# Nanobody substitutions against a peptidase A2 domain-containing protein

Target, from Elusimicrobia bacterium RIFCSPLOWO2_01_FULL_59_12 (possibly one domain): MNKIQFPYKRYPGAPGAPPTCRPVIPVTLFAGKGVAEFHALIDSGADPCTFPGLVAKDLGFKIEKGERRLFSGIGDSVMAYRHTTLITVAKIRLAVEVYYSHQWDDMPFGLLGQEGFFSRFSVHFDYKKKLVHLSRYSL

Starting nanobody, numbered sequentially: QWQLVESGGGLVQAGGSLRLSCTASGFALVRYNVGWYRQTAGNEREWVAFISISGYTDYADSVKGRFTISRDNAKNTVYLQMNSLKPEDTAVYYCAALSFALRYRSWGQGTPVTVSS

Folding the sequences together gives this model.
């Protein structure tokens, strides 16, 4: 399989901070008859894939019906809900367990993490050229 | 520069009502999730209510049905309408502007609420 590449995207920083460039790529999510076009950060530091709860509105489901999980971190906890979601990345469709939370509704992108995404793609980050290259595992 | 100011606290009889306000200056509050929290002496801050940038609201069980969070973007303000107040609602109330995308949290100074029997 040939590599598929995406440019990094620019995002504003916090007040007084410079903008950042991140490997955020387009994704399409499917659930039942619902379809949502969004973006996701390729994040090797994330375990599950996560998306803002407002994305589920376009998919036609209420997130609270999924299995609940408390995500704990320094300073904040996030209540999120698991749903099996079909995600198209680089024209490849994946069935992935996705966690959704309305506490993430200010995020302009979701996260593609170790579980479900990095298990299916070899990823090469070229920060100097501001490109990310994806290759699907042949097996 | 960036400030959140709570107001509307005070002394009220049990069963009464208060409306708290959280007004931002120096930034647009519409671009943040907003939470209300409360704290009594010697305890950690307790979450009370939440409103997302998309308008989704949620409440702690102890206040559900009695408190209502709302947003007025034209006034750069979030409100907490507190009805059917109980003595156990006595606390200092804080609002917080929250951004997960920016890893940002900013607190107000707090407004004291006392509910007497």
């Amino acid at each position: 399989m040939n590599k598929i590449q995406f440019p990094y995207k620019r995002y504003p920083g916090a007040p007084g901070a410079p903008p950042t460039c991140r490997p955020v790529i387009p994704v399409t999510l499917f659930a039942g008859k619902g379809v949502a076009e969004f973006h996701a950060l390729i994040d090797s530091g994330a375990d599950p894939c996560t998306f803002p709860g407002l994305v589920a509105k376009d998919l036609g489901f209420k997130i609270e019906k999924g299995e609940r999980r408390l995500f704990s971190g320094i300073g904040d906890s996030v209540m999120a809900y698991r749903h099996t979601t079909l995600i198209t990345v680089a024209k490849i469709r994946l069935a992935v367990e996705v966690y959704y939370s309305h506490q993430w509704d200010d995020m302009p992108f979701g996260l593609l993490g170790q579980e479900g995404f990095f298990s299916r793609f070899s990823v090469h980050f070229d920060y100097k050229k501001k490109l990310v290259h994806l290759s699907r595992y042949s097996l | 520069q960036w400030q959140l100011v709570e107001s509307g606290g005070g002394l009220v009889q049990a069963g009464g009502s208060l409306r708290l306000s959280c007004t931002a200056s120096g930034f647009a509050l519409v671009r943040y999730n907003v939470g209300w929290y409360r704290q009594t002496a010697g305890n950690e801050r307790e979450w009370v209510a939440f409103i997302s940038i998309s308008g989704y609201t949620d409440y702690a069980d102890s206040v559900k049905g009695r408190f209502t969070i709302s947003r007025d973007n034209a006034k750069n303000t979030v409100y907490l309408q507190m009805n059917s107040l109980k003595p156990e609602d006595t606390a200092v109330y804080y609002c917080a502007a929250l951004s997960f995308a920016l890893r940002y949290r900013s607190w107000g100074q707090g407004t004291p609420v006392t509910v007497s029997s």

The target site comprised a loop from H102 to F109, mixing acidic and hydrophobic side chains, a mostly strand segment from R68 to Y81, and residues around Y11 and L54. All structures and binding changes were computed, not measured. Each design modified the best so far, called the incumbent.

## Y to L at position 56, R to T at 105

Binder Y56 hydrogen-bonded to target E64 and touched H102; binder R105 bonded to target G75's backbone and paired with D76. Due to these substitutions, the predicted interaction was undermined. No reliable pose emerged, but both replacements plausibly sacrificed polar bonds.

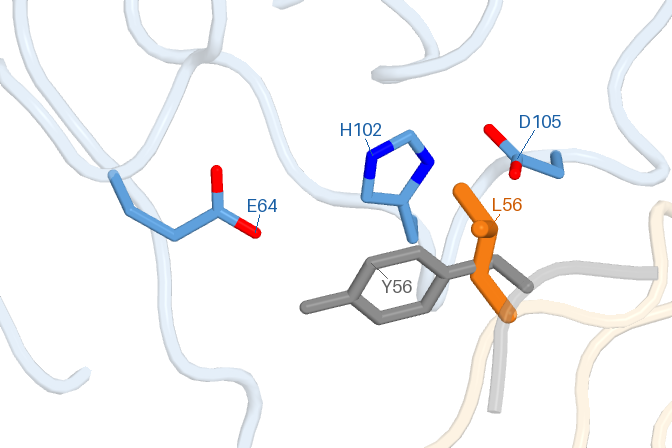
Y to L at 56 (old gray, new orange) beside target E64, H102 and D105 (blue). Each close-up shows one of several predicted models, with close polar atoms joined by dashes; the description keeps to bonds found in a majority of the models.

## I to N at position 53, Y to L at 56, A to V at 101

Binder I53 touched target D105 and D106, Y56 engaged target E64 and H102, and A101 met target D106 and M107. Engineered into the incumbent, the substitutions loosened predicted binding. Uncertain placement obscured the cause.

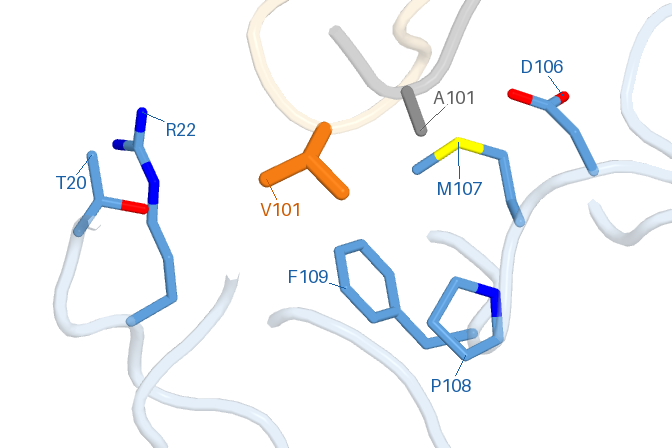
A to V at 101, near target D106 and M107.

## Y to F at position 56, L to I at 102, R to F at 105

Binder L102 lay against target G13 and A14, while binder Y56 and R105 made their polar bonds. The predicted change in binding was a decrease. The pose was unresolved, though neither phenylalanine could supply those bonds.

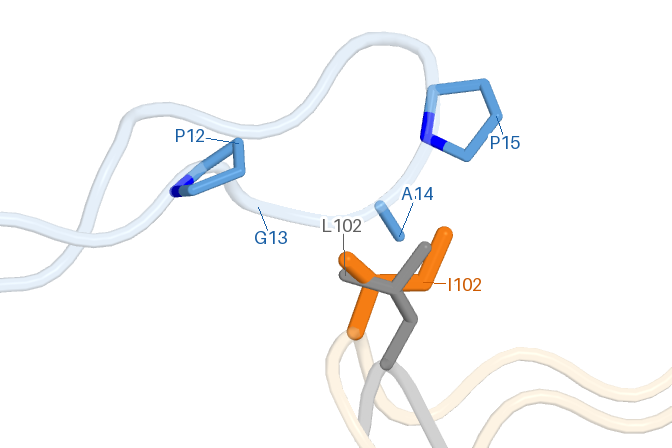
L to I at 102, near target G13 and A14.

## N to L at position 33, I to T at 53

In CDR1, N33 hydrogen-bonded to target D106 and Q103's backbone; in CDR2, I53 rested on target D105 and D106. Given both substitutions, the design was expected to far surpass the incumbent, and replaced it.

Binder L33 packed against target Q103, while T53 only grazed the two aspartates. Binder W47, S52 and D58 gained contacts with target M79, H102 and Y81 respectively, although the bonds to target E64 and D76 disappeared. Leucine may have allowed a better overall seating, or small, polar threonine may have suited the acidic surface; neither was tested alone.

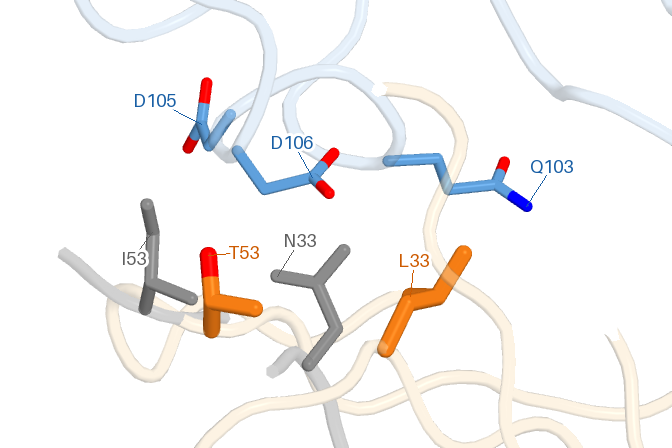
N to L at 33 and I to T at 53, near target Q103, D105 and D106.

## Y to F at position 56, R to A at 103

Binder Y56 touched target H102, and binder R103 sat near the similarly charged target R22. Against the target, this design was predicted to perform far worse than the incumbent. F56 kept its packing and A103 made no lasting contact, leaving the loss unexplained.

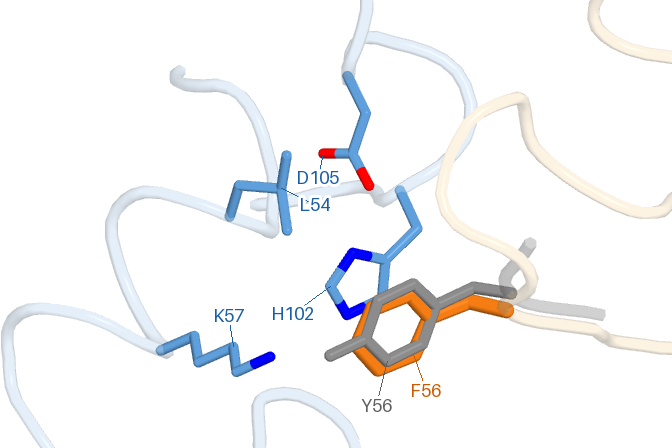
Y to F at 56, near target L54 and H102.

## Y to L at position 56, S to D at 99

Binder Y56 leaned on target H102, and S99 hydrogen-bonded to target D106. Due to these substitutions, the modelled interaction was severely undermined. Placement was unreliable; aspartate may have repelled target D106.

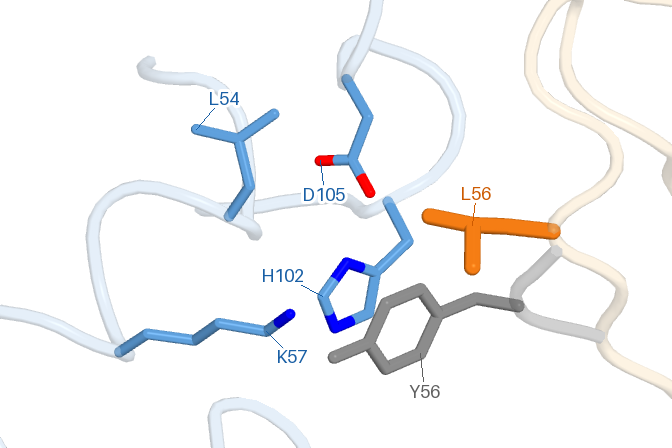
Y to L at 56, near target K57 and H102.

## S to T at position 54, A to F at 101

Binder S54 touched target L54 and bonded to D105; binder A101 touched target M107 and bonded through its backbone to D106. Built into the incumbent, the substitutions roughly preserved predicted binding and were not kept.

T54's hydroxyl retained its bond. F101 lost the backbone bond but spread across target Y11, P12 and D106 through F109. Binder R105 regained its salt bridge, while F100 left target M107, so gains and losses perhaps cancelled.

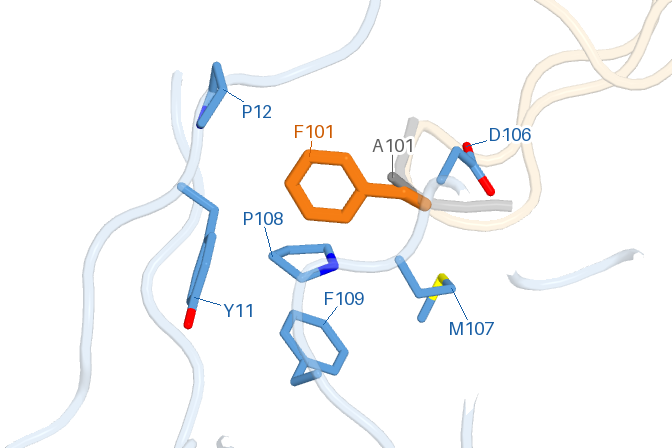
A to F at 101, near target Y11, P108 and F109.

## F to N at position 50, R to H at 105

Binder F50 covered target H102 and Q103, and R105 bonded to the backbone of target I74 and G75. The computed change in binding was a large decrease. N50 hydrogen-bonded to target Q103, but H105 had no stable partner, suggesting that lost aromatic packing or shorter reach mattered.

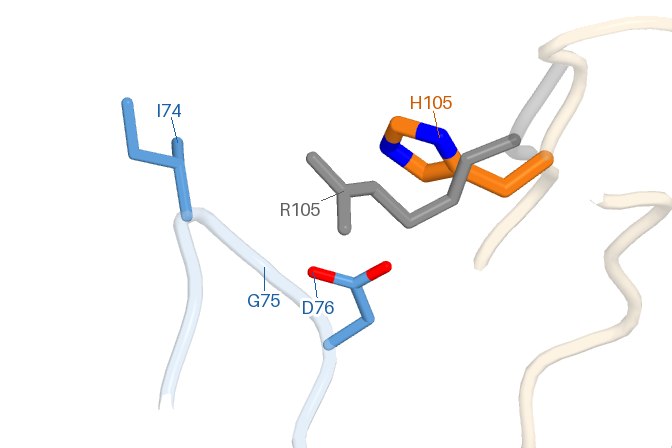
R to H at 105, near target I74, G75 and D76.

## T to F at position 53, R to S at 105

Binder T53 skimmed target D105 and D106, while R105 held the target backbone. Given these substitutions, the design was expected to fall far short of the incumbent. No dependable pose formed; serine was probably too short to replace arginine.

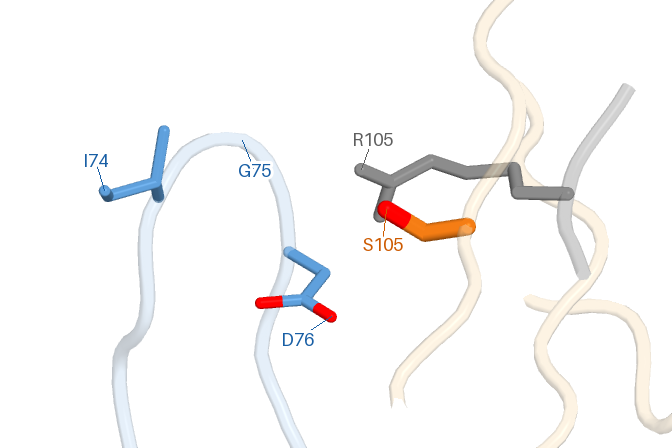
R to S at 105, near target I74, G75 and D76.

## L to S at position 33, F to M at 100, A to L at 101

Binder L33 touched target Q103, F100 nestled among target V78, Q103, W104 and M107, and A101 met target D106 and M107. The design was predicted to perform much worse against the target. Its contacts were uncertain, but losing leucine's bulk or phenylalanine's ring could have weakened packing.

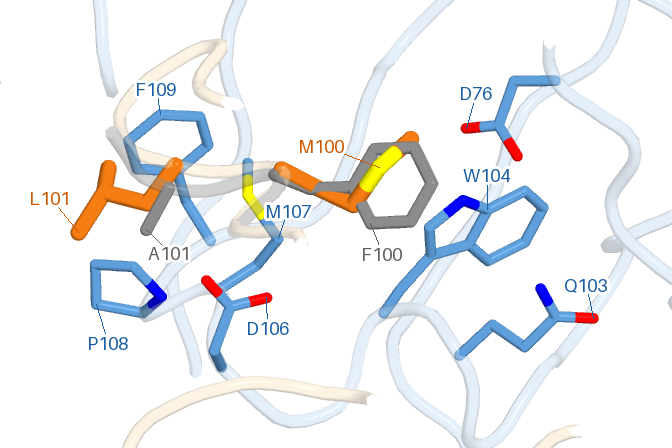
F to M at 100 and A to L at 101, near target W104 and M107.

## S to F at position 54, D to R at 58, F to I at 100

Binder S54 and D58 bonded to target D105 and Y81 respectively, and F100 packed around target W104. Due to these substitutions, the predicted interaction was greatly weakened. Without a trustworthy pose, lost bonds and poorer packing both remained possible causes.

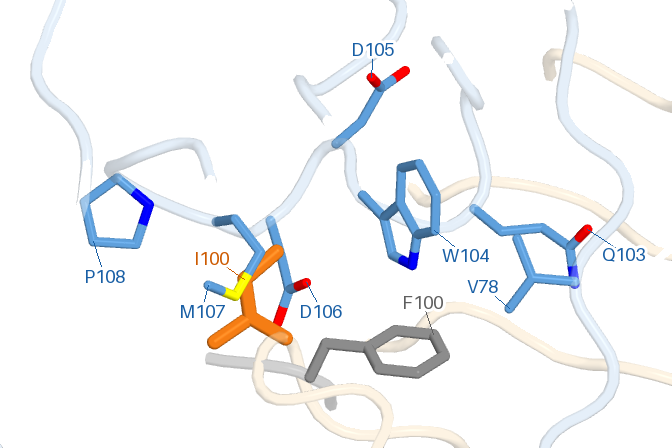
F to I at 100, overlaid on the earlier pose near target V78 and W104.

## L to G at position 98, A to F at 101, Y to R at 104

In CDR3, L98 brushed target G75, A101 met target D106 and M107, and binder Y104 had no consistent partner. Engineered into the incumbent, the substitutions tightened predicted binding and were carried forward.

F101 packed against target Y11, M107, P108 and F109, a hydrophobic patch suited to a ring. Binder R105 recovered its salt bridge to target D76, while F100 lost target D106 and M107. Binder G98 and R104 made no persistent contact. Since F101 had earlier appeared in a neutral design, they may have helped indirectly, perhaps through loop shape.

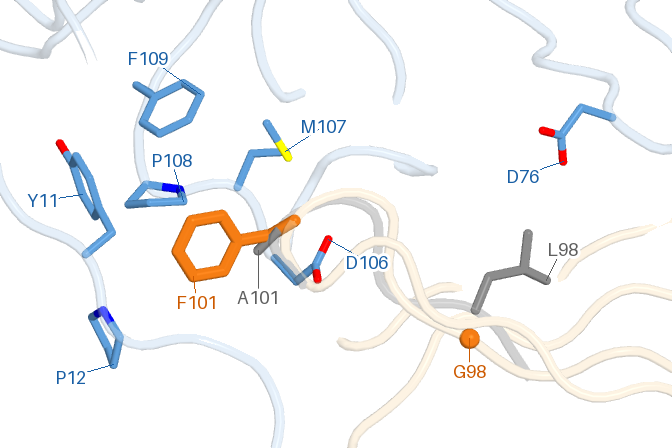
A to F at 101 and L to G at 98, with target Y11, D76 and F109.

## L to R at position 33, S to N at 52, T to Y at 53

Binder L33 and S52 touched target Q103 and H102 respectively; T53 grazed the target aspartates. Predicted binding showed a steep decrease. The pose was undetermined, though larger side chains might have crowded the target loop.

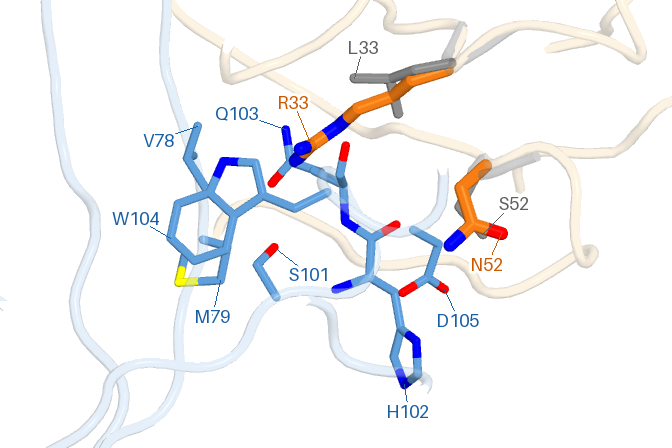
L to R at 33 and S to N at 52, overlaid on the earlier pose near target H102 and Q103.

## S to H at position 52, R to N at 103

Binder S52 abutted target H102, and R103 neighboured target R22. Given these substitutions, binding was expected to fall far below the incumbent's. No convincing placement emerged; histidine was possibly too bulky.

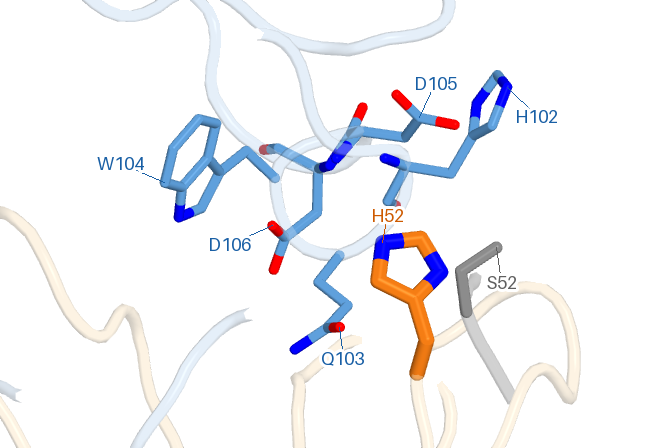
S to H at 52, near target H102 and D105.

## T to Y at position 53, L to Y at 102, R to T at 105

Binder T53 grazed the target aspartates, L102 skimmed target P12 through A14, and R105 held target G75 and D76. Against the target, the design performed far worse in prediction. Y53 bonded to target D105's backbone and Y102 packed against target G13 and A14, but T105 scarcely reached target D76. Losing arginine's bonds likely outweighed the additions.

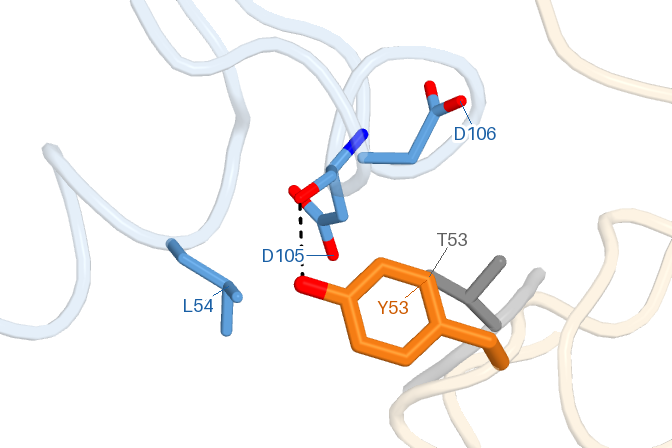
T to Y at 53, near target D105 and D106.

## Y to F at position 56, R to S at 103, R to L at 105

Binder Y56, R103 and R105 faced target H102, R22 and D76 respectively. Due to these substitutions, the computed interaction was badly undermined. F56 touched target L54 and H102, S103 found no steady partner, and L105 merely brushed target G75, implicating the lost salt bridge.

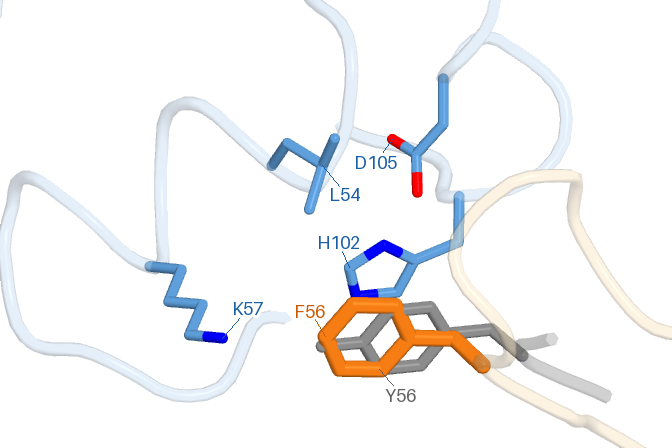
Y to F at 56, near target L54 and H102.

## Y to R at position 56, D to L at 58, R to M at 105

Binder Y56 touched target H102, while binder D58 and R105 formed salt bridges with target R68 and D76 respectively. Introduced into the incumbent, the substitutions greatly loosened predicted binding. The pose was doubtful, but neither leucine nor methionine could maintain a salt bridge.

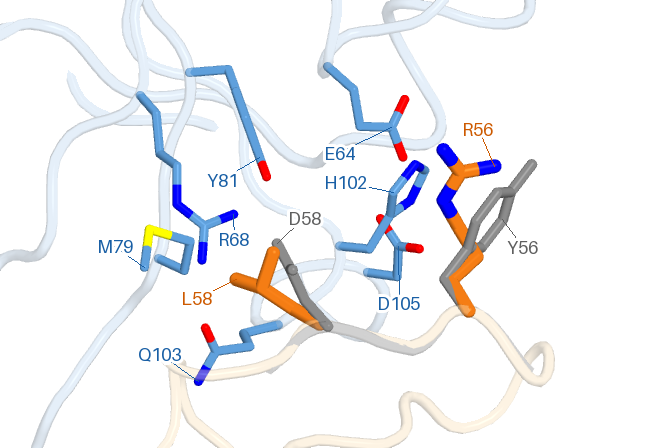
Y to R at 56 and D to L at 58, overlaid on the earlier pose near target R68, Y81 and H102.

## S to G at position 52, T to Y at 53, R to T at 105

Binder S52 met target H102, T53 skimmed the target aspartates, and R105 held target G75 and D76. The modelled change in binding was a large decrease. New contacts could not be assigned, though arginine's removal again seemed a likely contributor.

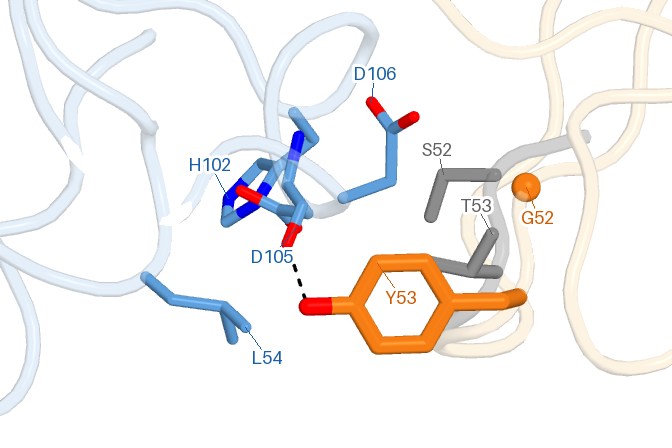
T to Y at 53 and S to G at 52, near target H102 and D105.

## The final design and what the predictions favored

Best design: QWQLVESGGGLVQAGGSLRLSCTASGFALVRYLVGWYRQTAGNEREWVAFISTSGYTDYADSVKGRFTISRDNAKNTVYLQMNSLKPEDTAVYYCAAGSFFLRRRSWGQGTPVTVSS

It carried L33, T53, G98, F101 and R104, and was predicted to bind far better than the start, with a moderately confident interface.

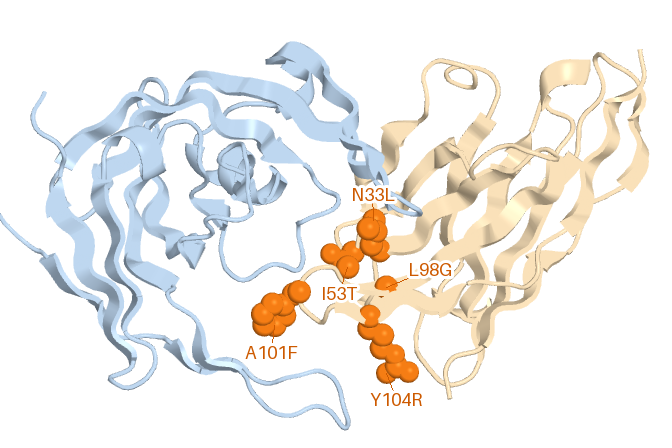
The final complex, with target pale blue, binder pale orange and substituted side chains as orange spheres.

Substitutions always came in groups, so individual preferences remained inferences. The predictions favored binder L33 and aromatic F50 and Y56 against target H102 and Q103, with small residues at binder positions 52 to 54. In CDR3, they favored S99's hydroxyl beside target D106, F100's ring against target V78 and W104, and F101's ring on the patch around target F109, alongside binder G98 and R104. Complementary charges completed the interface: binder D58 and D61 with target R68, and binder R105 with target D76.

The predictions disfavored designs with aromatic bulk at binder position 53, an acid at 99, or replacements for S52, Y56, D58, F100, R103 or R105.